Target: the Clp R domain-containing protein from Fretibacterium.

Target sequence: MLSLEFLLDLAERVSEALKALEERSLTTLCDLADGGQGEEVSVPHILAGIAVEEGRRRSFMETLFEMMERKGAAFADVASRVGWTLDDLNGLRTDERYCPTKEAAVAFGLALELDREEADRLLASAGYAFLPDEVYDMIVLYCMERQVFGLPDINEALKCFNLKTIAPKPARGKAPEAP

Starting design, a 65-residue minibinder: SEEEIRRQAEQFVRELEEIFGVELSEEDRRRLREGYILVQRYLAYKELEELLANPEFAFLRRFFQ

This is the structural model for those sequences.
Amino acid sequence: MLSLEFLLDLAERVSEALKALEERSLTTLCDLADGGQGEEVSVPHILAGIAVEEGRRRSFMETLFEMMERKGAAFADVASRVGWTLDDLNGLRTDERYCPTKEAAVAFGLALELDREEADRLLASAGYAFLPDEVYDMIVLYCMERQVFGLPDINEALKCFNLKTIAPKPARGKAPEAP
Amino acid sequence: SEEEIRRQAEQFVRELEEIFGVELSEEDRRRLREGYILVQRYLAYKELEELLANPEFAFLRRFFQ
Repeated sequence: MLSLEFLLDLAERVSEALKALEERSLTTLCDLADGGQGEEVSVPHILAGIAVEEGRRRSFMETLFEMMERKGAAFADVASRVGWTLDDLNGLRTDERYCPTKEAAVAFGLALELDREEADRLLASAGYAFLPDEVYDMIVLYCMERQVFGLPDINEALKCFNLKTIAPKPARGKAPEAP
Repeated sequence: SEEEIRRQAEQFVRELEEIFGVELSEEDRRRLREGYILVQRYLAYKELEELLANPEFAFLRRFFQ
């Protein structure tokens, strides 16, 4: 269970981030006279476009299993942490074409207790990134910074802000929310 | 609506006080309410932005100048 101090600090961090986004929107309107300096600054979007054009250089499952081996993580433990059965995760070992939702990719990153750089690599393997204008990503990143990786605790924080919880479904889920 | 979001924010703070069995300072209550309200407003803004980005509804952009 998250502490009151944690929730207070989270609220402040999210407030600051959202206020900064509002200021950037105003700056964007002013920058219409300056033109497209932002293309070079938007390197993550450029890299995502390149990855889509090249297809999948390395599958999400390949990246995930390599990280699991490196961390010495047991399949049963990882499956339990994301809320899947061991059979669900084992079924993906033979499904090299599995394309996760961003929610699933994030949940696996949390289950492996990845740092920011490792989580970025895992998400990128499926074509995702943490986005600065997504409140879900702000909360997840804050939780990771505070070494909170359990979905029950992270979902408690999400519920506090009236947000949908992280509960990824196995490979038979609907199409991903992000196109 | 703005009024509903503010009501929800007050309920959020009261629920936290009940869960933790404490009375929050006025400053801490304000910080929690502000964070909650900003999140709800941002989510509402993103929903509208997605609607206006839909080609079927793009004609409405003329009314939002």

The structures and binding results described here are all computed, and none has been measured in a laboratory.

## Round 1: K46V

Problem: Binder residue K46 sits in the second half of helix 2. What happens to the starting design when this long, positively charged side chain becomes a short, greasy valine?

Solution: K46V is predicted to be deleterious, so the starting design remains the best design so far. In the model, K46 forms a salt bridge with the target's D133. Valine has no charge to offer that aspartate, and the model no longer places residue 46 with any confidence. The likely reason is the lost charge pairing.

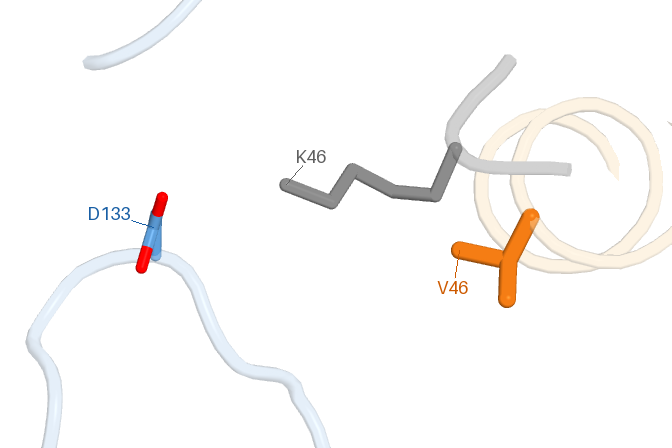
K46V on the binder, with the old side chain in gray, the new one in orange and the target's D133 in blue. Here and below, any dashes link polar atoms that lie close in one sampled model; some don't hold up in repeat predictions, and the text doesn't count them.

## Round 2: F20I + E34T

Problem: F20 lies at the end of helix 1 and E34 in the first half of helix 2. How does the best design so far respond when the aromatic ring becomes a branched aliphatic chain and the acid becomes a small, neutral threonine?

Solution: Together the two swaps are predicted to be strongly deleterious, and neither is kept. Before the change, F20 packs against the target's S3, L4 and L7, while E34 makes a salt bridge with the target's K19. Afterwards, neither new side chain has a reliable position. Isoleucine lacks the flat ring and threonine lacks the charge, but this round cannot say which loss matters more.

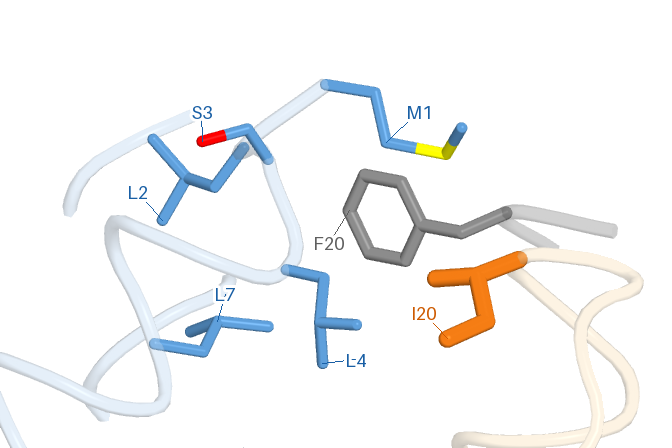
F20I on the binder, shown with target residues M1, L2, S3, L4 and L7.

## Round 3: F12L + D28Y

Problem: F12 is in the middle of helix 1, and D28 opens helix 2. Does the best design so far gain or lose when F12 becomes leucine and the small acid at 28 becomes a large tyrosine?

Solution: The pair is predicted to be deleterious, and the best design so far stands. F12 had packed against the target's C160 and D28 against the target's L8. With both swaps in place, the model is unsure where either residue goes. Since the two were changed together, the blame cannot be assigned, and the contacts do not show why the pair fails.

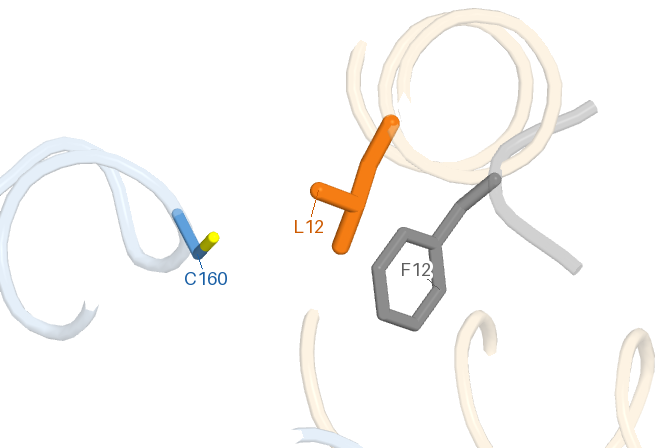
F12L on the binder, shown with the target's C160.

## Round 4: K46N

Problem: Position 46 comes up again, this time with asparagine, which is polar but uncharged and shorter than lysine. Is polarity enough here?

Solution: K46N is predicted to be strongly deleterious, and lysine stays. The salt bridge between K46 and the target's D133 disappears, and the asparagine has no dependable placement. Valine also fares badly here, so the two results together suggest that this spot calls for a positive charge, not merely a polar group.

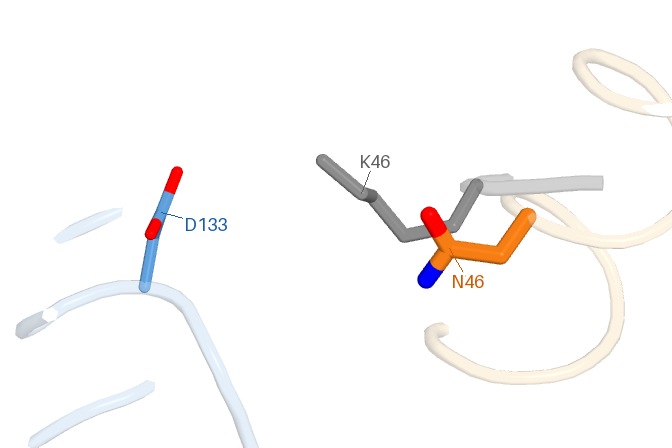
K46N on the binder, shown with the target's D133.

## Round 5: F12R + E34W

Problem: Now F12 becomes a long, charged arginine, while E34 becomes tryptophan, the largest side chain of all. Where does that leave the design relative to the best so far?

Solution: The combination is predicted to be neutral, and it is not carried forward. R12 still packs against the target's C160, and its side chain adds a hydrogen bond to the backbone of that same residue. W34 gives up the salt bridge with the target's K19 and makes only slight contact with the target's S15. Elsewhere, F20 also reaches the target's L2. A gain at one position may be offsetting a loss at the other, though the pair does not prove it.

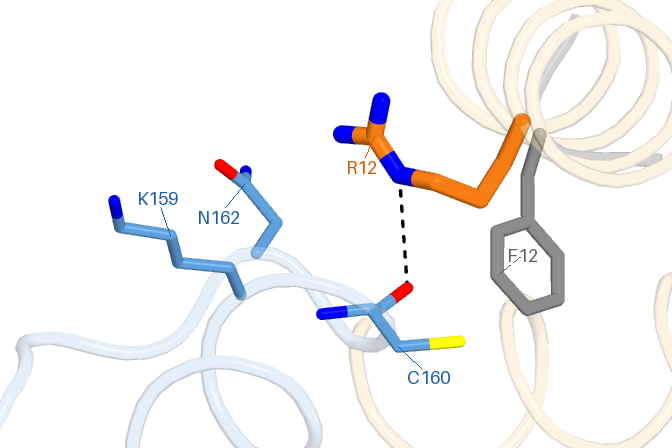
F12R on the binder, shown with target residues K159, C160 and N162.

## Round 6: F20Y

Problem: F20 at the end of helix 1 becomes tyrosine, which keeps the aromatic ring and adds a hydroxyl group. What does one extra polar group do to the best design so far?

Solution: F20Y is predicted to be beneficial, and it becomes part of the new best design so far. The ring still packs on the target's S3, L4 and L7, and now also on M1 and L2. The side chain gains hydrogen bonds to the backbone of L2 and to E156, both on the target. A plausible reading is that tyrosine keeps the greasy contact while giving nearby polar groups a partner.

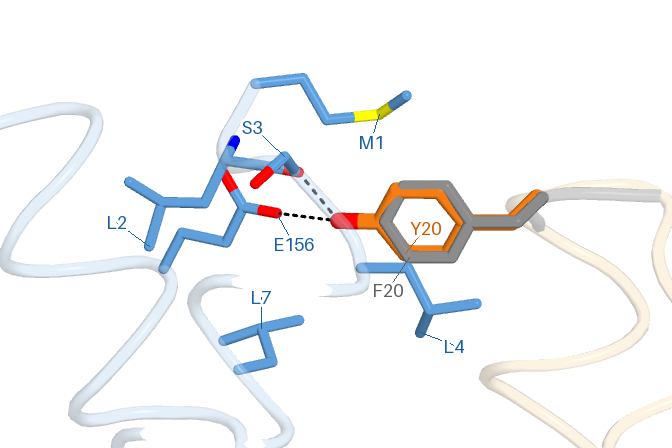
F20Y on the binder, shown with target residues M1, L2, S3, L4, L7 and E156.

## Round 7: E34R

Problem: E34 is changed by itself, from a negative side chain to a positive one. How much does the sign of the charge matter at this point in helix 2?

Solution: Very little, it seems: E34R is predicted to be neutral, and the best design so far keeps its glutamate. The salt bridge with the target's K19 is gone, and R34 instead places a like charge close to that lysine. That would normally be unfavorable, so the flat result suggests that this salt bridge contributes little to the predicted binding.

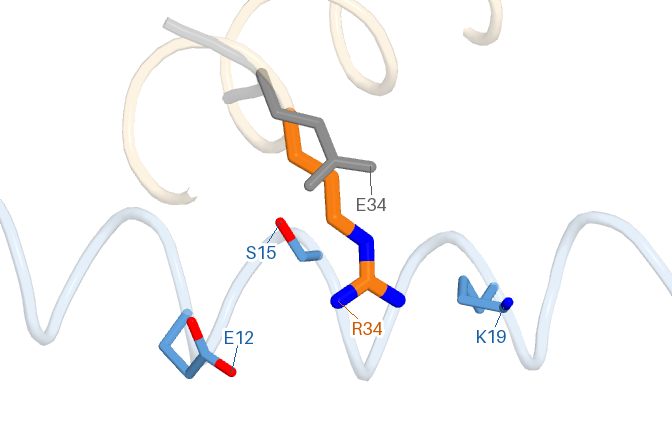
E34R on the binder, shown with target residues E12, S15 and K19.

## Round 8: Q8N + Y36F

Problem: Q8, early in helix 1, is shortened to asparagine, and Y36, in helix 2, loses its hydroxyl to become phenylalanine. Can the best design so far absorb two such modest swaps?

Solution: No, the pair is predicted to be strongly deleterious, and both original residues stay. The contacts do not explain this. Residue 8 has no steady contact with the target before or after. Y36 packs on the target's N162, whereas F36 packs on C160, F161 and N162, which looks like more contact, not less. Neither swap is tested alone, so the cause stays open.

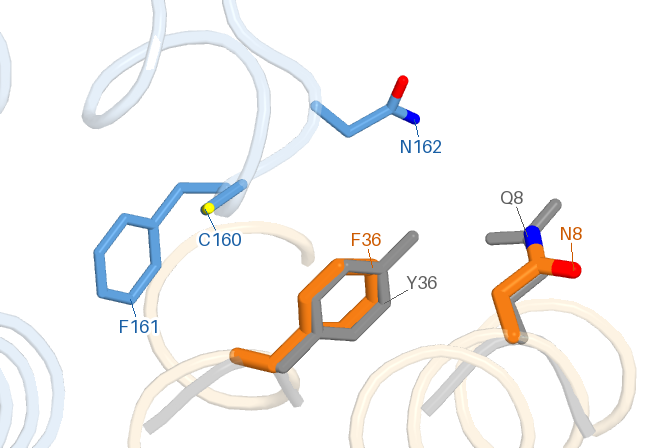
Y36F and Q8N on the binder, shown with target residues C160, F161 and N162.

## Round 9: E34N + Y42I

Problem: Both positions are in helix 2. E34 becomes a neutral asparagine, and Y42, near the middle of the helix, exchanges its aromatic ring for isoleucine. What does the best design so far make of that?

Solution: This pair is predicted to be strongly deleterious and is dropped. Y42 had packed on the target's L18, D133 and V135, and E34 had paired with the target's K19. Afterwards, the model cannot settle either side chain. E34R alone was neutral, which points suspicion toward Y42I, where a large ring is lost, but the pairing leaves some doubt.

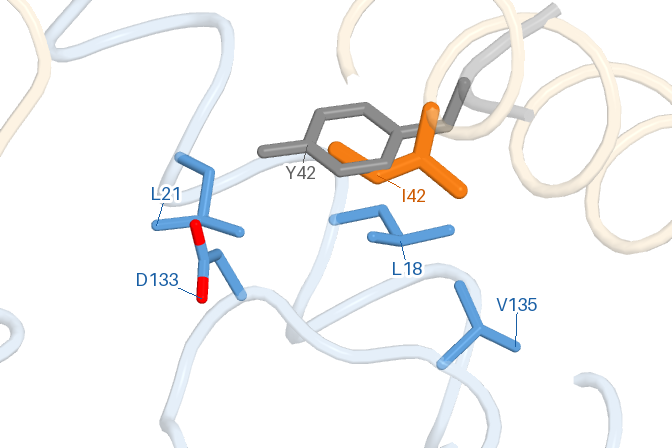
Y42I on the binder, shown with target residues L18, L21, D133 and V135.

## Round 10: R31S

Problem: R31 is near the start of helix 2. Does the best design so far need its long, positive side chain, or will a small serine do?

Solution: R31S is predicted to be neutral, and the arginine is retained. In this version of the design, R31 makes only light contact with the target's A11 and E12, and S31 does much the same. With so little contact to lose, a flat result is unsurprising.

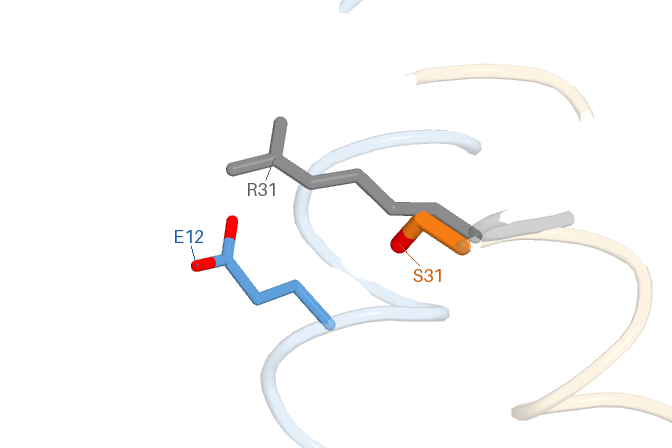
R31S on the binder, shown with the target's E12.

## Round 11: F12M

Problem: F12 in helix 1 becomes methionine, which is still hydrophobic but flexible and without a ring. How does it compare with the best design so far?

Solution: F12M is predicted to be beneficial and joins F20Y in the new best design so far. M12 keeps the packing on the target's C160. Around it, Y36 now reaches C160 and Y42 reaches the target's L21, while the backbone hydrogen bond from G35 to the target's S15 is lost. Methionine's flexibility may suit this spot, though the contact at position 12 itself is unchanged.

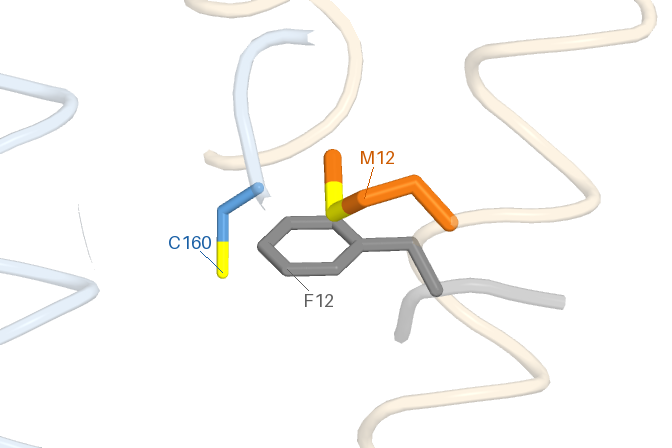
F12M on the binder, shown with the target's C160.

## Round 12: G35A + V39L

Problem: Two helix 2 residues each grow slightly, glycine to alanine and valine to leucine. Is a little more greasy surface worth having over the best design so far?

Solution: The two swaps together are predicted to be neutral, so they are left out. A35 turns G35's light contact with the target's A11 and F161 into packing. L39 keeps V39's contacts with the target's V135 and F161 and adds L163. The extra contact brings no predicted advantage, perhaps because these small residues already fit well enough.

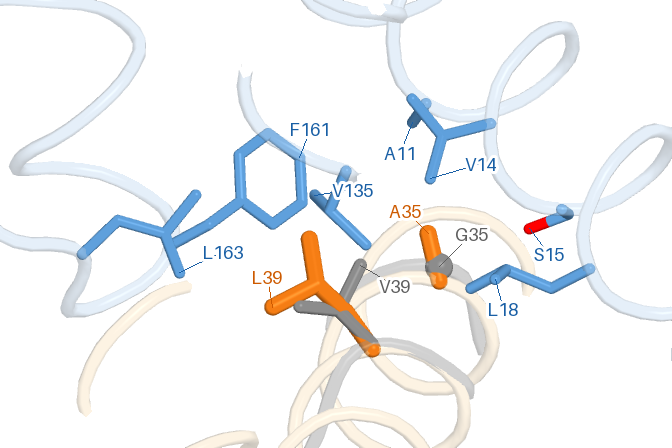
V39L and G35A on the binder, shown with target residues A11, V14, S15, L18, V135, F161 and L163.

## Round 13: L38A

Problem: L38, in the middle of helix 2, is cut back to alanine. How much does the best design so far depend on its bulk?

Solution: Hardly at all, since L38A is predicted to be neutral; the leucine stays. L38 packs on the target's S15 and K19, and A38 on S15 and L18. Nearby, R31 picks up the target's L8 and V39 picks up L163, while Y36 loses C160. These small shifts may balance out.

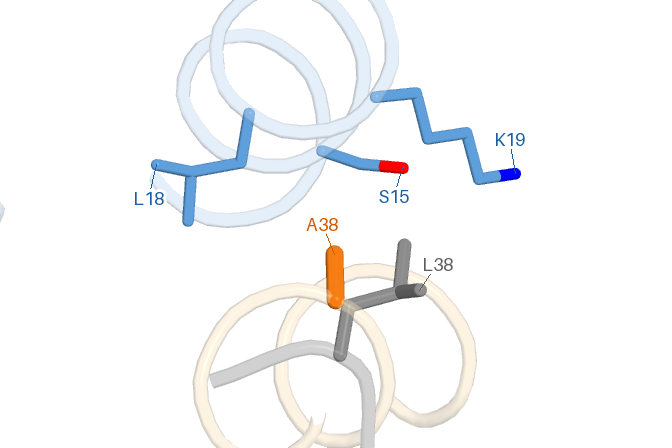
L38A on the binder, shown with target residues S15, L18 and K19.

## Round 14: R31K + A53R

Problem: At the start of helix 2, R31 becomes lysine, keeping its positive charge. At the far end, the small A53 becomes a long, charged arginine. What does the pair do for the best design so far?

Solution: Together they are predicted to be beneficial, and both enter the new best design so far. K31 does what R31 did, packing on the target's E12 and forming a salt bridge with it. R53 is where the contacts change: A53 had no steady contact, but R53 packs on the target's L32 and E40, forms a salt bridge with E40, and hydrogen-bonds through its side chain to the backbone of Q37 and E39. That makes A53R the likelier source of the gain, though it is never tested alone.

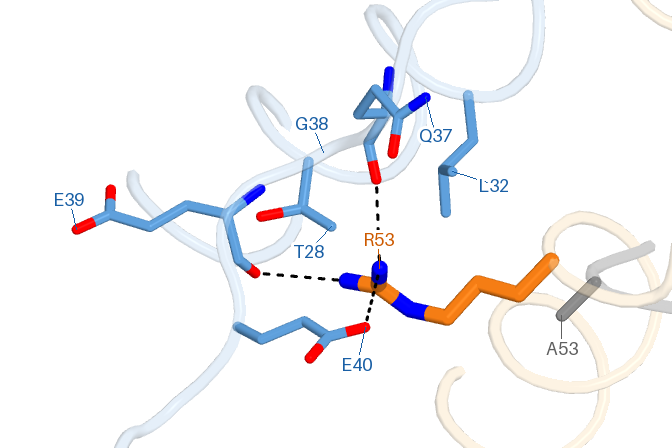
A53R on the binder, shown with target residues T28, L32, Q37, G38, E39 and E40.

## Round 15: Q40H

Problem: Q40, in the middle of helix 2, becomes histidine, another polar side chain but one with a ring. Does the best design so far notice?

Solution: Q40H is predicted to be neutral, and glutamine remains. Both side chains hydrogen-bond to the backbone of the target's F161, which probably explains the tie. Around them, Y36 gains a hydrogen bond to the target's N162 but loses C160, V39 gains L18, and L43 loses L163.

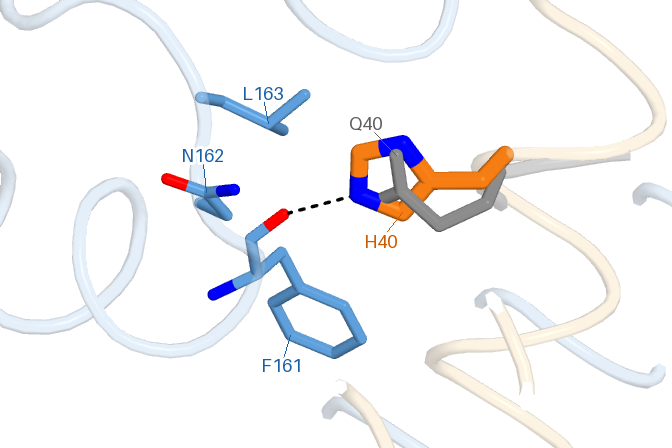
Q40H on the binder, shown with target residues F161, N162 and L163.

## Round 16: L16F

Problem: L16 is in helix 1, between positions 12 and 20. Would a larger, aromatic phenylalanine serve the best design so far better than leucine?

Solution: L16F is predicted to be deleterious, and leucine is kept. The contacts alone would suggest otherwise: L16 only grazes the target's L7 and C160, while F16 packs on L4 and L7, and the binder's F64 newly packs on the target's A33. The added bulk may disturb its surroundings, but the listed contacts do not show it.

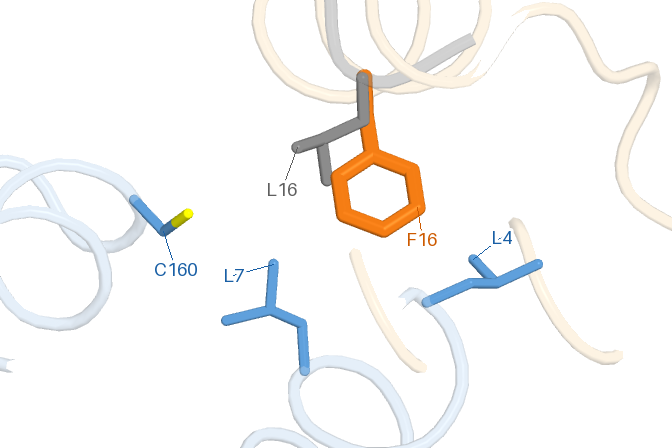
L16F on the binder, shown with target residues L4, L7 and C160.

## Round 17: Y45L + E49I

Problem: In the last stretch of helix 2, Y45 becomes leucine and E49 becomes isoleucine, trading an aromatic and an acid for aliphatic chains. Is a greasier surface an improvement on the best design so far?

Solution: The pair is predicted to be neutral and is not adopted. Y45 packs on the target's S25 and L29, and L45 on S25 and L26. E49 packs on T28 and L32, and I49 on S25, T28 and L29. Elsewhere, R41 gains a salt bridge with the target's E22, but R53 loses its hydrogen bond to the backbone of Q37. Gains and losses may cancel.

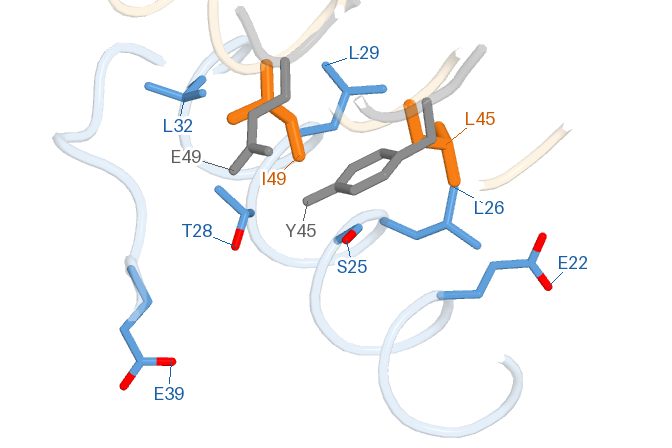
E49I and Y45L on the binder, shown with target residues E22, S25, L26, T28, L29, L32 and E39.

## The best design overall

The best design overall is the one reached in round 14, carrying F12M + F20Y + R31K + A53R. Against the starting design, the combined change is predicted to be strongly beneficial.

Final design: SEEEIRRQAEQMVRELEEIYGVELSEEDRRKLREGYILVQRYLAYKELEELLRNPEFAFLRRFFQ

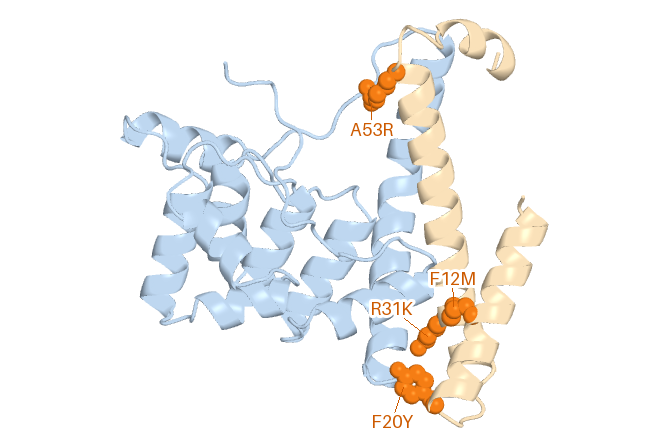
The whole final complex, with the target in pale blue, the binder in pale orange and the side chains that differ from the start as orange spheres.

## What this target wants from a binder

Problem: Which binder positions carry the interface, what should each one hold, and what is best avoided?

Solution: The predictions favor tyrosine at position 20, where a ring meets the target's S3, L4 and L7 and a hydroxyl adds hydrogen bonds. They favor lysine at 46, opposite the target's D133; both uncharged replacements lose out. At 12, beside C160, methionine does best, arginine is tolerated alongside E34W, and leucine appears only in a losing pair. Arginine at 53 is favored for reaching the target's acidic E40 and the backbone nearby, with the caution that it arrived together with R31K.

Tyrosine looks worth keeping at 42 and 36, although each was tested only alongside a second swap, and the loss at 36 is unexplained. Several positions are forgiving: 31, 34, 38 and 40 each accept a single swap without predicted cost, as do the pairs 35 with 39 and 45 with 49.

The predictions advise against removing the charge at 46 or enlarging residue 16 to phenylalanine. They also warn against counting contacts as a guide: several swaps add packing and gain nothing, or even lose.